Q: A tyrosine sits on a strand of the target, a type II toxin-antitoxin system HicB family antitoxin, possibly just one domain of it. What surrounds that tyrosine?
Target: MKHITITAELIKEEEGGYTVYCPELDVYTQGDDIEDAIKNLKEAAELHIEELGIENIKLKEIQRRQIEMVV
Starting antibody Fv: VH: EVQLVESGGGVVQPGGSLRLSCAASGFTFSDYDMHWVRQAPGKGLEWVSVIKRKGGKKYYADSVKGRFSISRDDSKNSLYLQMNSLRTEDTALYYCAKNGSSSGRARPLLELAILVWGQGTTVTVSS VL: QSVLTQPPSASGTPGQRVTISCSGSSSNDGRGPINWYQQLPGTAPKLLIYSAIYRASGVPDRFSGSKSGTSASLAISGLQSEDEADYYCAAREDGGRHVFGGGTKLTVL

Predicted complex (target, then binder):
Amino acid sequence: MKHITITAELIKEEEGGYTVYCPELDVYTQGDDIEDAIKNLKEAAELHIEELGIENIKLKEIQRRQIEMVV
Amino acid sequence: EVQLVESGGGVVQPGGSLRLSCAASGFTFSDYDMHWVRQAPGKGLEWVSVIKRKGGKKYYADSVKGRFSISRDDSKNSLYLQMNSLRTEDTALYYCAKNGSSSGRARPLLELAILVWGQGTTVTVSS
Amino acid sequence: QSVLTQPPSASGTPGQRVTISCSGSSSNDGRGPINWYQQLPGTAPKLLIYSAIYRASGVPDRFSGSKSGTSASLAISGLQSEDEADYYCAAREDGGRHVFGGGTKLTVL
Repeated sequence: MKHITITAELIKEEEGGYTVYCPELDVYTQGDDIEDAIKNLKEAAELHIEELGIENIKLKEIQRRQIEMVV
Repeated sequence: EVQLVESGGGVVQPGGSLRLSCAASGFTFSDYDMHWVRQAPGKGLEWVSVIKRKGGKKYYADSVKGRFSISRDDSKNSLYLQMNSLRTEDTALYYCAKNGSSSGRARPLLELAILVWGQGTTVTVSS
Repeated sequence: QSVLTQPPSASGTPGQRVTISCSGSSSNDGRGPINWYQQLPGTAPKLLIYSAIYRASGVPDRFSGSKSGTSASLAISGLQSEDEADYYCAAREDGGRHVFGGGTKLTVL
């Protein structure tokens, strides 16, 4: 079993629900809540990997930082 | 097998009202978000409104907000669009459309698309 | 407000390859899912491509989609007379709203 780690970027929609994006795979989906969005992203990522083949996917390293600003 | 049949179009004067209906069959209607999309004569497609599944929220294009009201009756497999305060720029062919699949391998991607369209019903607003 | 820009027209001869571009901004800075629709004369639109690269069921493999940065492209190889139609790109935005491009009229010469 090969393990990979992917990132879920969750953006809360104005009227509820989430848009979710995986930068490593360039895959978008959505969900009604965080749990649903993560489940949907995993399913979309699995389909994407099946379609392209794991050997043809180059996972980018993703780094995150939070920067405090005075405005 | 999926069928969407629009009705209720007609000719009205500016300021008038019409109610469009869409009868759906061939799928579990309550599981899907439903859309209205319109196309003015000789022009491109314009998204009008969506009503989300499960008694869901409603969203409208800015051009129709406050004048149009989308609704659904899951027991009758029917989608509606109440159009009030009609303007000449509302003249168009109005399509009922079903959102992408709620099941299957492609669901998380296909549900981000409008999948099945009816043939439309014509609304003409003229004095 | 999101805007998707397409060329108003495109043309090719049978057997050739034609591409149709779609560019612009959306609520996701043009990174959201892009769909492509075909509208044959006098008919309702049909989904061709979803999420930029995936063919809808029953769509021939001579239709393909791609995305680079904030731009998407629809390619039609082996052009046939039946491909003469209007083509629209679209983006899904927050809440299930959609934005359509202005459409491209493809003529097969």

A: Tyr28 has an acidic stretch, Glu13 to Glu15, on one side and a helix carrying Ala44, Leu47 and His48 on the other. Antibody residues are prefixed H: for heavy or L: for light, and target residues have no prefix. Numbering is sequential along each chain. All structures and binding effects here are computed, not measured.

Q: How does L:Gly32 to Ser affect the predicted favourability of binding?

A: It is essentially unaffected. Serine rests against Tyr28, which glycine only grazes, and L:Arg31 gains a salt bridge to Glu9, but these contacts bring no clear benefit. The starting design remains the current lead.

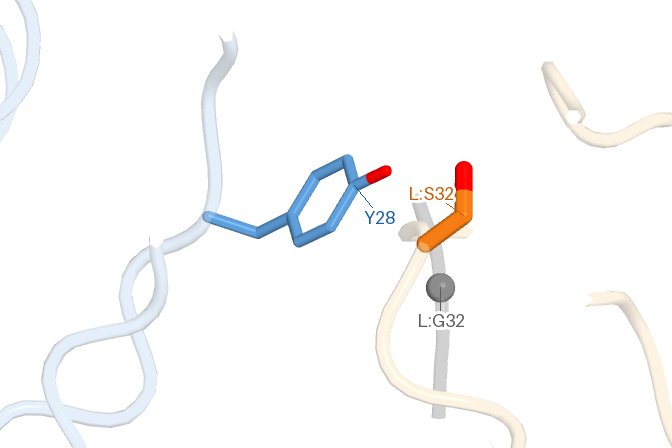
L:Gly32 to Ser beside Tyr28, with the old side chain gray, the new one orange and target residues blue. In every panel, a dashed line is a polar contact in that particular model; the description keeps to bonds found in a majority of the models.

Q: Is a variant with H:Lys57 to Tyr, H:Arg105 to Asp and L:Arg92 to Asn predicted to bind more tightly than the current lead?

A: No, less tightly, and it cannot be placed reliably. The original residues meet Glu15, Glu50 and Glu13 respectively, the arginines through salt bridges. Removing positive charge opposite acids is a plausible cause, though no single mutation can be blamed.

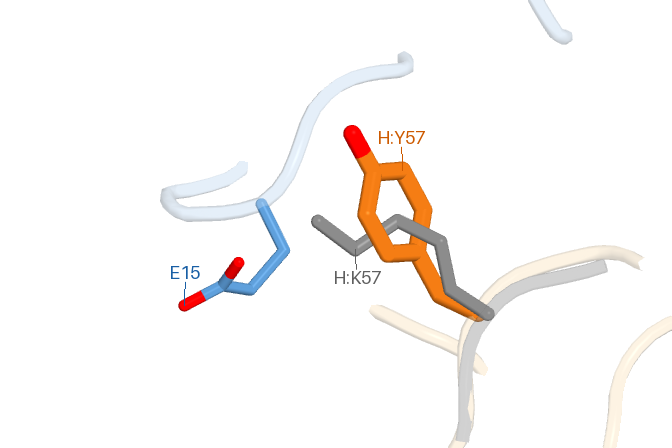
H:Lys57 to Tyr near Glu15, overlaid on the earlier pose.

Q: True or false: H:Arg105 to Lys is predicted to bind less tightly.

A: True, and its position on the target becomes uncertain. This CDR-H3 arginine lies against Leu47 while pairing with Glu50. Lysine keeps the charge, so arginine's reach and flat guanidinium group probably matter too.

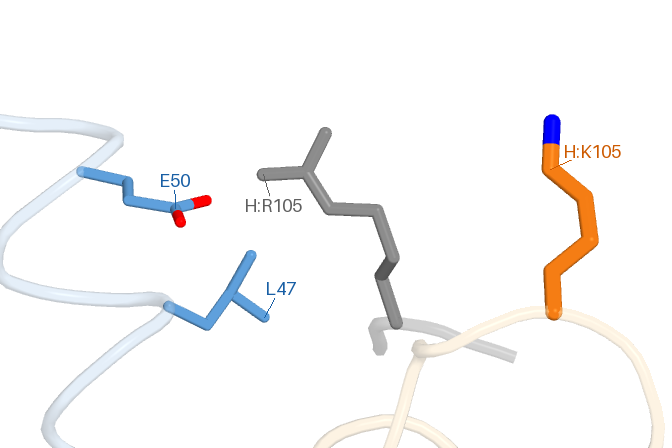
H:Arg105 to Lys near Leu47 and Glu50, overlaid on the earlier pose.

Q: Before I order H:Glu111 to Tyr, L:Gly32 to Tyr and L:Asp94 to Ser together, are they expected to hurt binding?

A: Yes, binding suffers, and no dependable arrangement emerges. H:Glu111 normally hydrogen bonds to Gln30, L:Gly32 borders Tyr28, and L:Asp94 sits close to the like-charged Glu13. Any relief of that repulsion is apparently outweighed, but this trial cannot say by what.

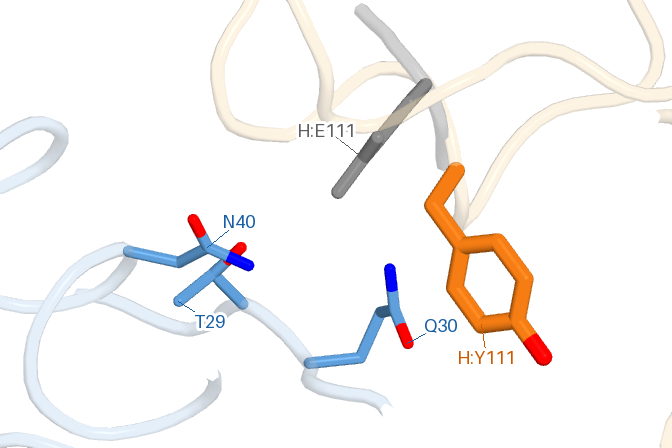
H:Glu111 to Tyr with Thr29, Gln30 and Asn40.

Q: With H:Arg53 to Asn, H:Arg107 to His and L:Gly32 to Leu, is the predicted binder stronger or weaker?

A: Weaker, with no trustworthy placement. H:Arg53 pairs with Asp32, while H:Arg107 pairs with Glu43 and hydrogen bonds to Asn40. Shorter, largely neutral replacements may not sustain those links, though the leucine beside Tyr28 could also contribute.

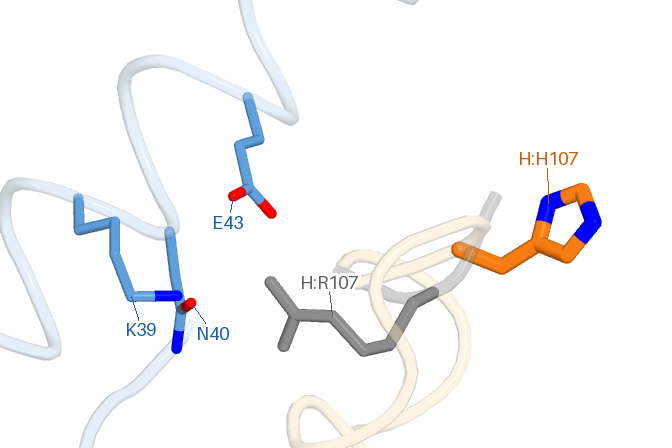
H:Arg107 to His with Lys39, Asn40 and Glu43.

Q: What does H:Arg53 to Tyr alone do to the predicted favourability of binding?

A: It goes down, and the docking is again uncertain. Tyrosine cannot form the salt bridge to Asp32, which suggests that positive charge is useful at this CDR-H2 position.

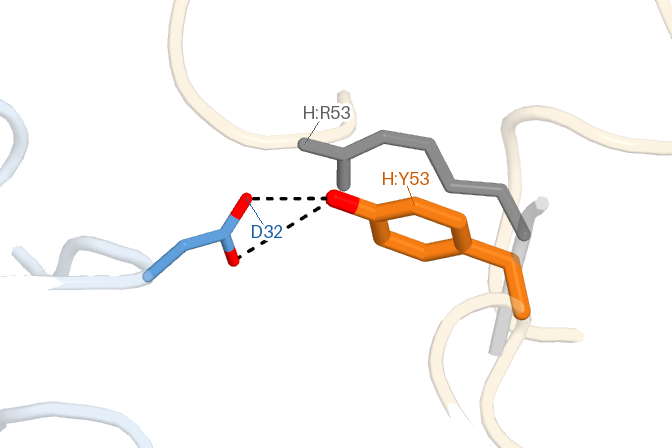
H:Arg53 to Tyr near Asp32.

Q: Is H:Ala106 to Tyr predicted to bind more tightly?

A: Yes, far more tightly, and it becomes the current lead. Alanine hardly reaches Leu47, whereas the ring lies against it, probably burying exposed hydrophobic surface. L:Ile53 and L:Tyr54 also gain contacts with His48, although L:Gly95 loses its backbone hydrogen bond to Glu13.

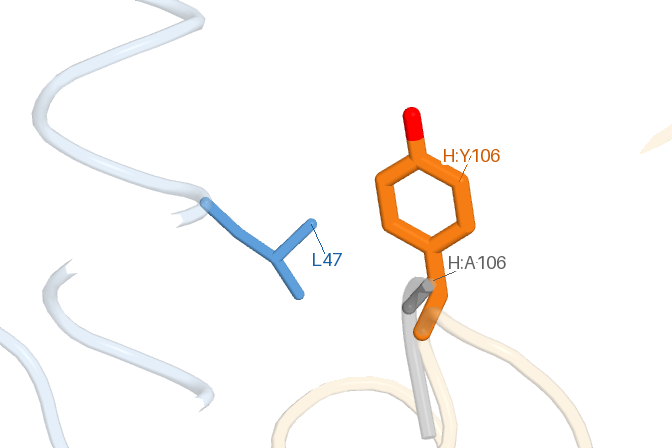
H:Ala106 to Tyr beside Leu47.

Q: True or false: combining H:Lys52 to Arg, H:Lys54 to Arg and L:Glu93 to Tyr weakens predicted binding.

A: True. H:Arg52 trades the lysine's salt bridge to Glu13 for a hydrogen bond to Gln30, and H:Arg54 fails to keep the pairing with Asp32. L:93 has no lasting target contact either way. The lost ion pairs may explain the decline, despite the conserved charges.

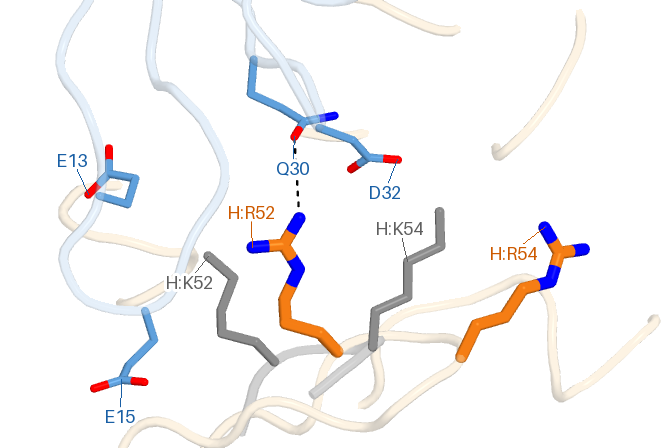
H:Lys52 to Arg and H:Lys54 to Arg with Glu13, Glu15, Gln30 and Asp32.

Q: Would ordering H:Arg53 to His, H:Lys54 to Tyr and H:Pro108 to Gln be expected to hurt binding?

A: Yes, badly. Neither new CDR-H2 residue engages the target steadily, and H:54 loses its salt bridge to Asp32. Glutamine keeps the backbone hydrogen bond to Thr29 and adds bonds to Asn40 and Glu43, but H:Arg107 lets go of Asn40 and H:Leu109 of Leu47. New polar contacts apparently do not cover the losses.

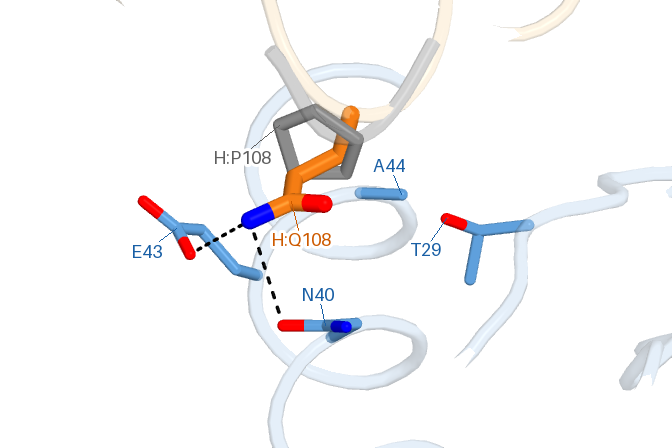
H:Pro108 to Gln with Thr29, Asn40, Glu43 and Ala44.

Q: Does L:Pro33 to Val make a stronger or weaker predicted binder?

A: Weaker. Both residues sit against Tyr28; elsewhere, L:Lys67 leaves Asp26 and L:Gly95 regains Glu13. The contacts give no clear explanation, though proline's rigidity may help shape CDR-L1.

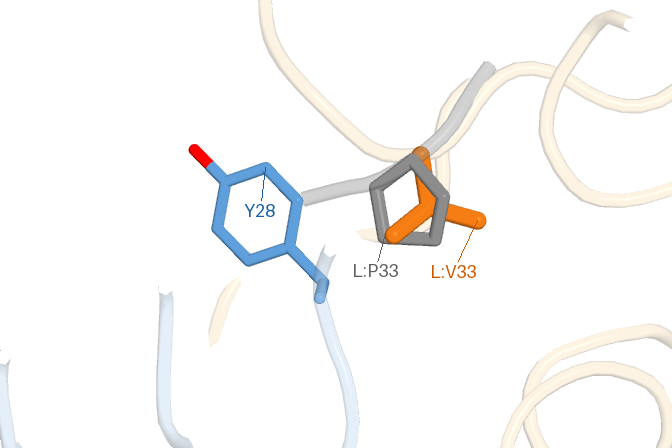
L:Pro33 to Val beside Tyr28.

Q: How do L:Gly30 to Tyr, L:Arg31 to Lys and L:Gly95 to Ala affect predicted favourability?

A: It stays about level, so the current lead stands. The tyrosine newly covers Ile11, Thr19 and Tyr28, the other replacements only skim the target, and L:Lys67 leaves Asp26. Gains and losses may cancel.

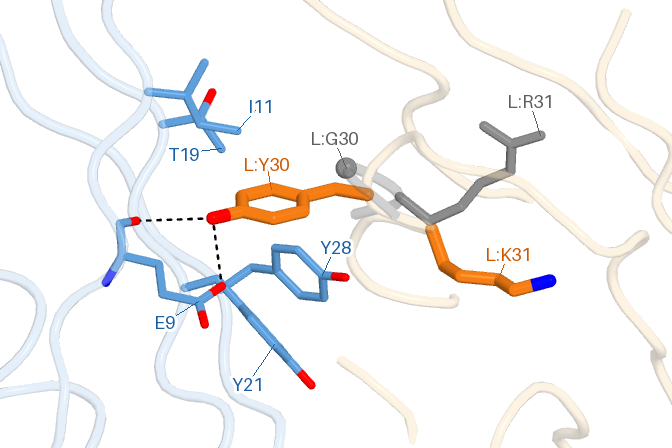
L:Gly30 to Tyr and L:Arg31 to Lys with Glu9, Ile11, Thr19, Tyr21 and Tyr28.

Q: Is H:Lys52 to Ile predicted to bind more tightly?

A: No, far less tightly, and it finds no convincing fit. The lysine forms a salt bridge with Glu13. Isoleucine offers only hydrocarbon, probably a poor partner for this acidic patch.

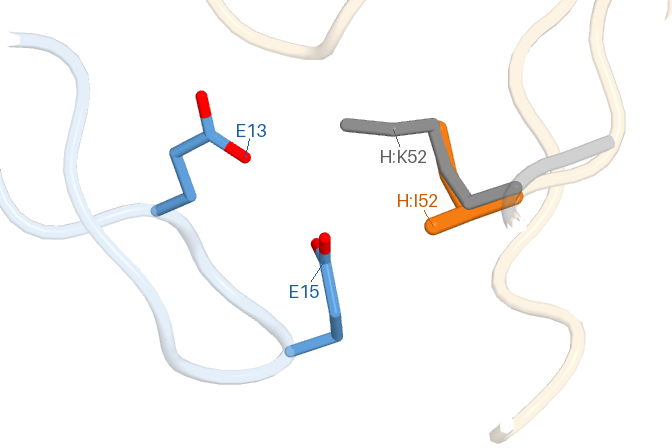
H:Lys52 to Ile near Glu13 and Glu15, overlaid on the earlier pose.

Q: True or false: H:Lys52 to Arg, H:Tyr59 to Arg and L:Tyr54 to Phe together weaken predicted binding.

A: False; it strengthens, and this becomes the current lead. H:Arg52 pairs with Glu15 in place of Glu13, and H:Arg59 turns a glancing contact into salt bridges with Glu14 and Glu15. Phenylalanine gives up hydrogen bonds to His48 but nestles against Leu47, His48 and Glu51, while L:Ser51 now bonds to His48. The credit cannot be divided, especially as H:Arg52 also appears in an earlier, unfavourable combination.

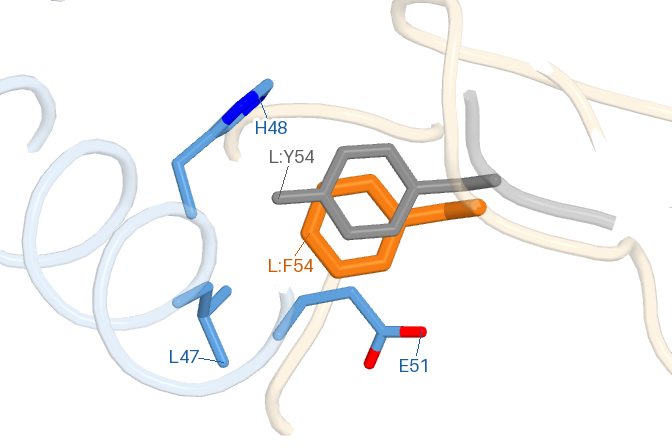
L:Tyr54 to Phe with Leu47, His48 and Glu51.

Q: Before I order L:Gly32 to Tyr by itself, is it expected to hurt binding?

A: No, it helps, and is carried into the current lead. A backbone hydrogen bond to Tyr28 gives way to side-chain contact, while L:Arg31 gains Tyr21 and L:Asp94 hydrogen bonds to Tyr28. The broad ring may cover Tyr28 better than serine does. Its earlier setback comes with other mutations and a different background.

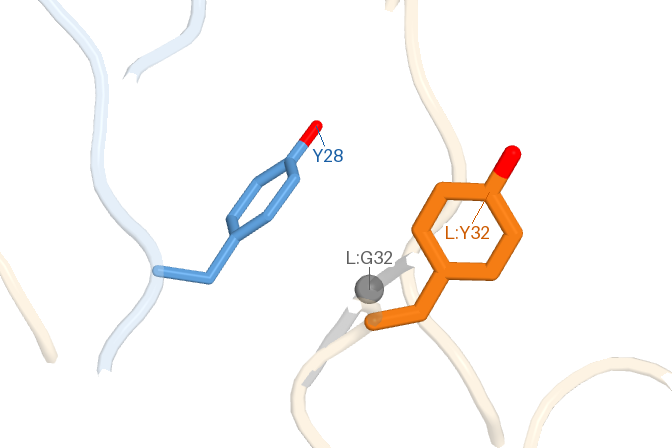
L:Gly32 to Tyr beside Tyr28.

Q: Would H:Leu109 to Trp give a stronger or weaker predicted binder?

A: Much weaker, with no credible placement. Leucine fits among Ala44, Leu47 and His48 on the helix, where tryptophan is probably too bulky.

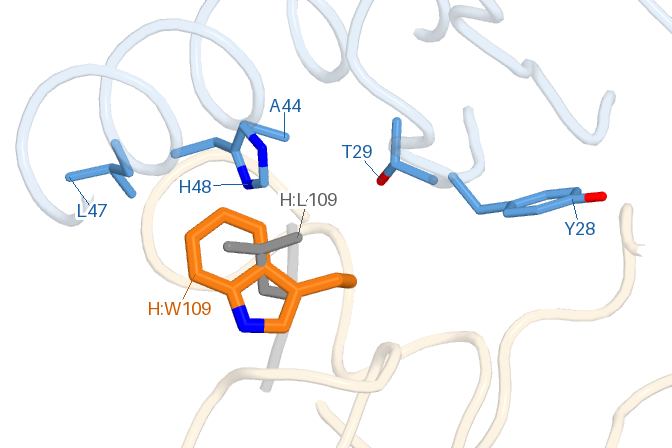
H:Leu109 to Trp with Tyr28, Thr29, Ala44, Leu47 and His48.

Q: How does L:Asp94 to Ser affect predicted favourability?

A: It hardly changes, and the current lead stays. Aspartate touches Thr19 and hydrogen bonds to Tyr28, whereas serine only brushes them, and H:Arg52 loses its bond to Gln30. Those contacts may be dispensable, or removing an acid near Glu13 may compensate.

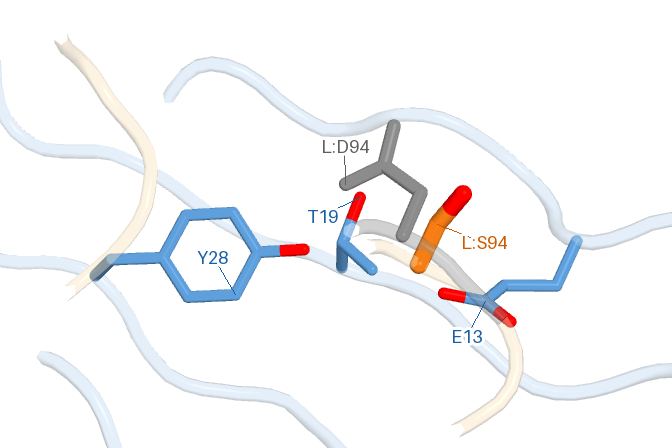
L:Asp94 to Ser with Glu13, Thr19 and Tyr28.

Q: Is L:Ser51 to Lys predicted to bind more tightly?

A: No, far less tightly, and its docking is unreliable. This small CDR-L2 serine hydrogen bonds to His48. A long, charged side chain probably crowds the spot, however acidic the target is overall.

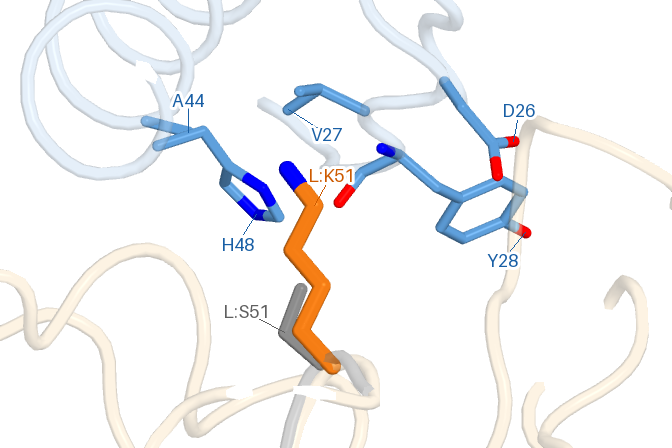
L:Ser51 to Lys with Asp26, Val27, Tyr28, Ala44 and His48, overlaid on the earlier pose.

Q: True or false: H:Pro108 to Val, L:Tyr32 to Leu and L:Phe54 to Tyr together weaken predicted binding.

A: True, by a wide margin. Valine keeps the backbone bond to Thr29 and adds contact with Glu43 and Ala44, but leucine scarcely reaches Tyr28. L:Tyr54 hydrogen bonds to His48 again and leaves Leu47, while H:Leu109 and L:Ser51 lose His48 and H:Glu111 loses Gln30. The disruption is widespread and cannot be pinned on one mutation.

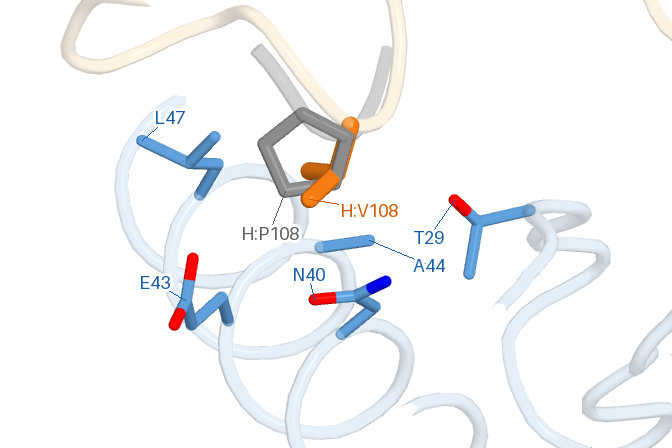
H:Pro108 to Val with Thr29, Asn40, Glu43, Ala44 and Leu47.

Q: Which design comes out best overall?

A: The one carrying H:Lys52 to Arg, H:Tyr59 to Arg, H:Ala106 to Tyr, L:Gly32 to Tyr and L:Tyr54 to Phe. It is predicted to bind far better than the start, with a confidently modelled interface.
Final design: VH: EVQLVESGGGVVQPGGSLRLSCAASGFTFSDYDMHWVRQAPGKGLEWVSVIRRKGGKKRYADSVKGRFSISRDDSKNSLYLQMNSLRTEDTALYYCAKNGSSSGRYRPLLELAILVWGQGTTVTVSS VL: QSVLTQPPSASGTPGQRVTISCSGSSSNDGRYPINWYQQLPGTAPKLLIYSAIFRASGVPDRFSGSKSGTSASLAISGLQSEDEADYYCAAREDGGRHVFGGGTKLTVL

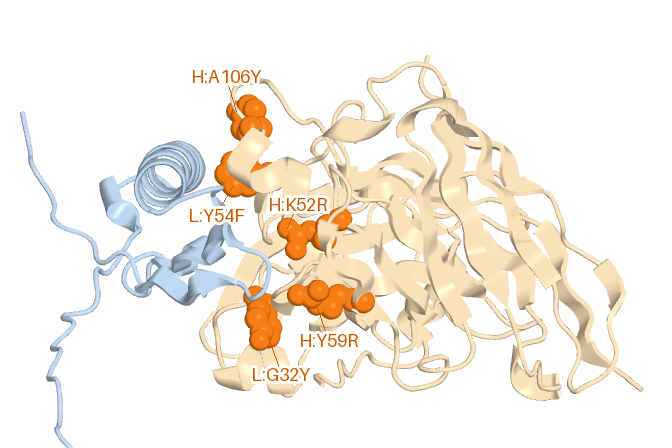
The whole final complex, with the target pale blue, the binder pale orange and side chains that differ from the start as orange spheres.

Q: What does this target want from a binder?

A: The predictions favour positive charge opposite its acids: arginines at H:52 and H:59 facing the Glu13 to Glu15 stretch, basic residues at H:53 and H:54 near Asp32, and arginine rather than lysine at H:105 for Glu50.

On the helix, they favour fitted hydrophobic cover: H:Tyr106 on Leu47, H:Leu109 among Ala44, Leu47 and His48, and, with less direct evidence, L:Phe54 alongside. Small, polar L:Ser51 suits His48. Tyr28 is best served by L:Tyr32 and L:Pro33, with H:Leu112 also against it. H:Pro108 and H:Glu111 hold Thr29 and Gln30, though neither is changed alone, while L:94 tolerates serine.

The predictions argue against uncharged replacements for the basic residues facing acids, and against oversized side chains at H:109 or L:51. Extra contacts or a conserved charge do not by themselves ensure better predicted binding.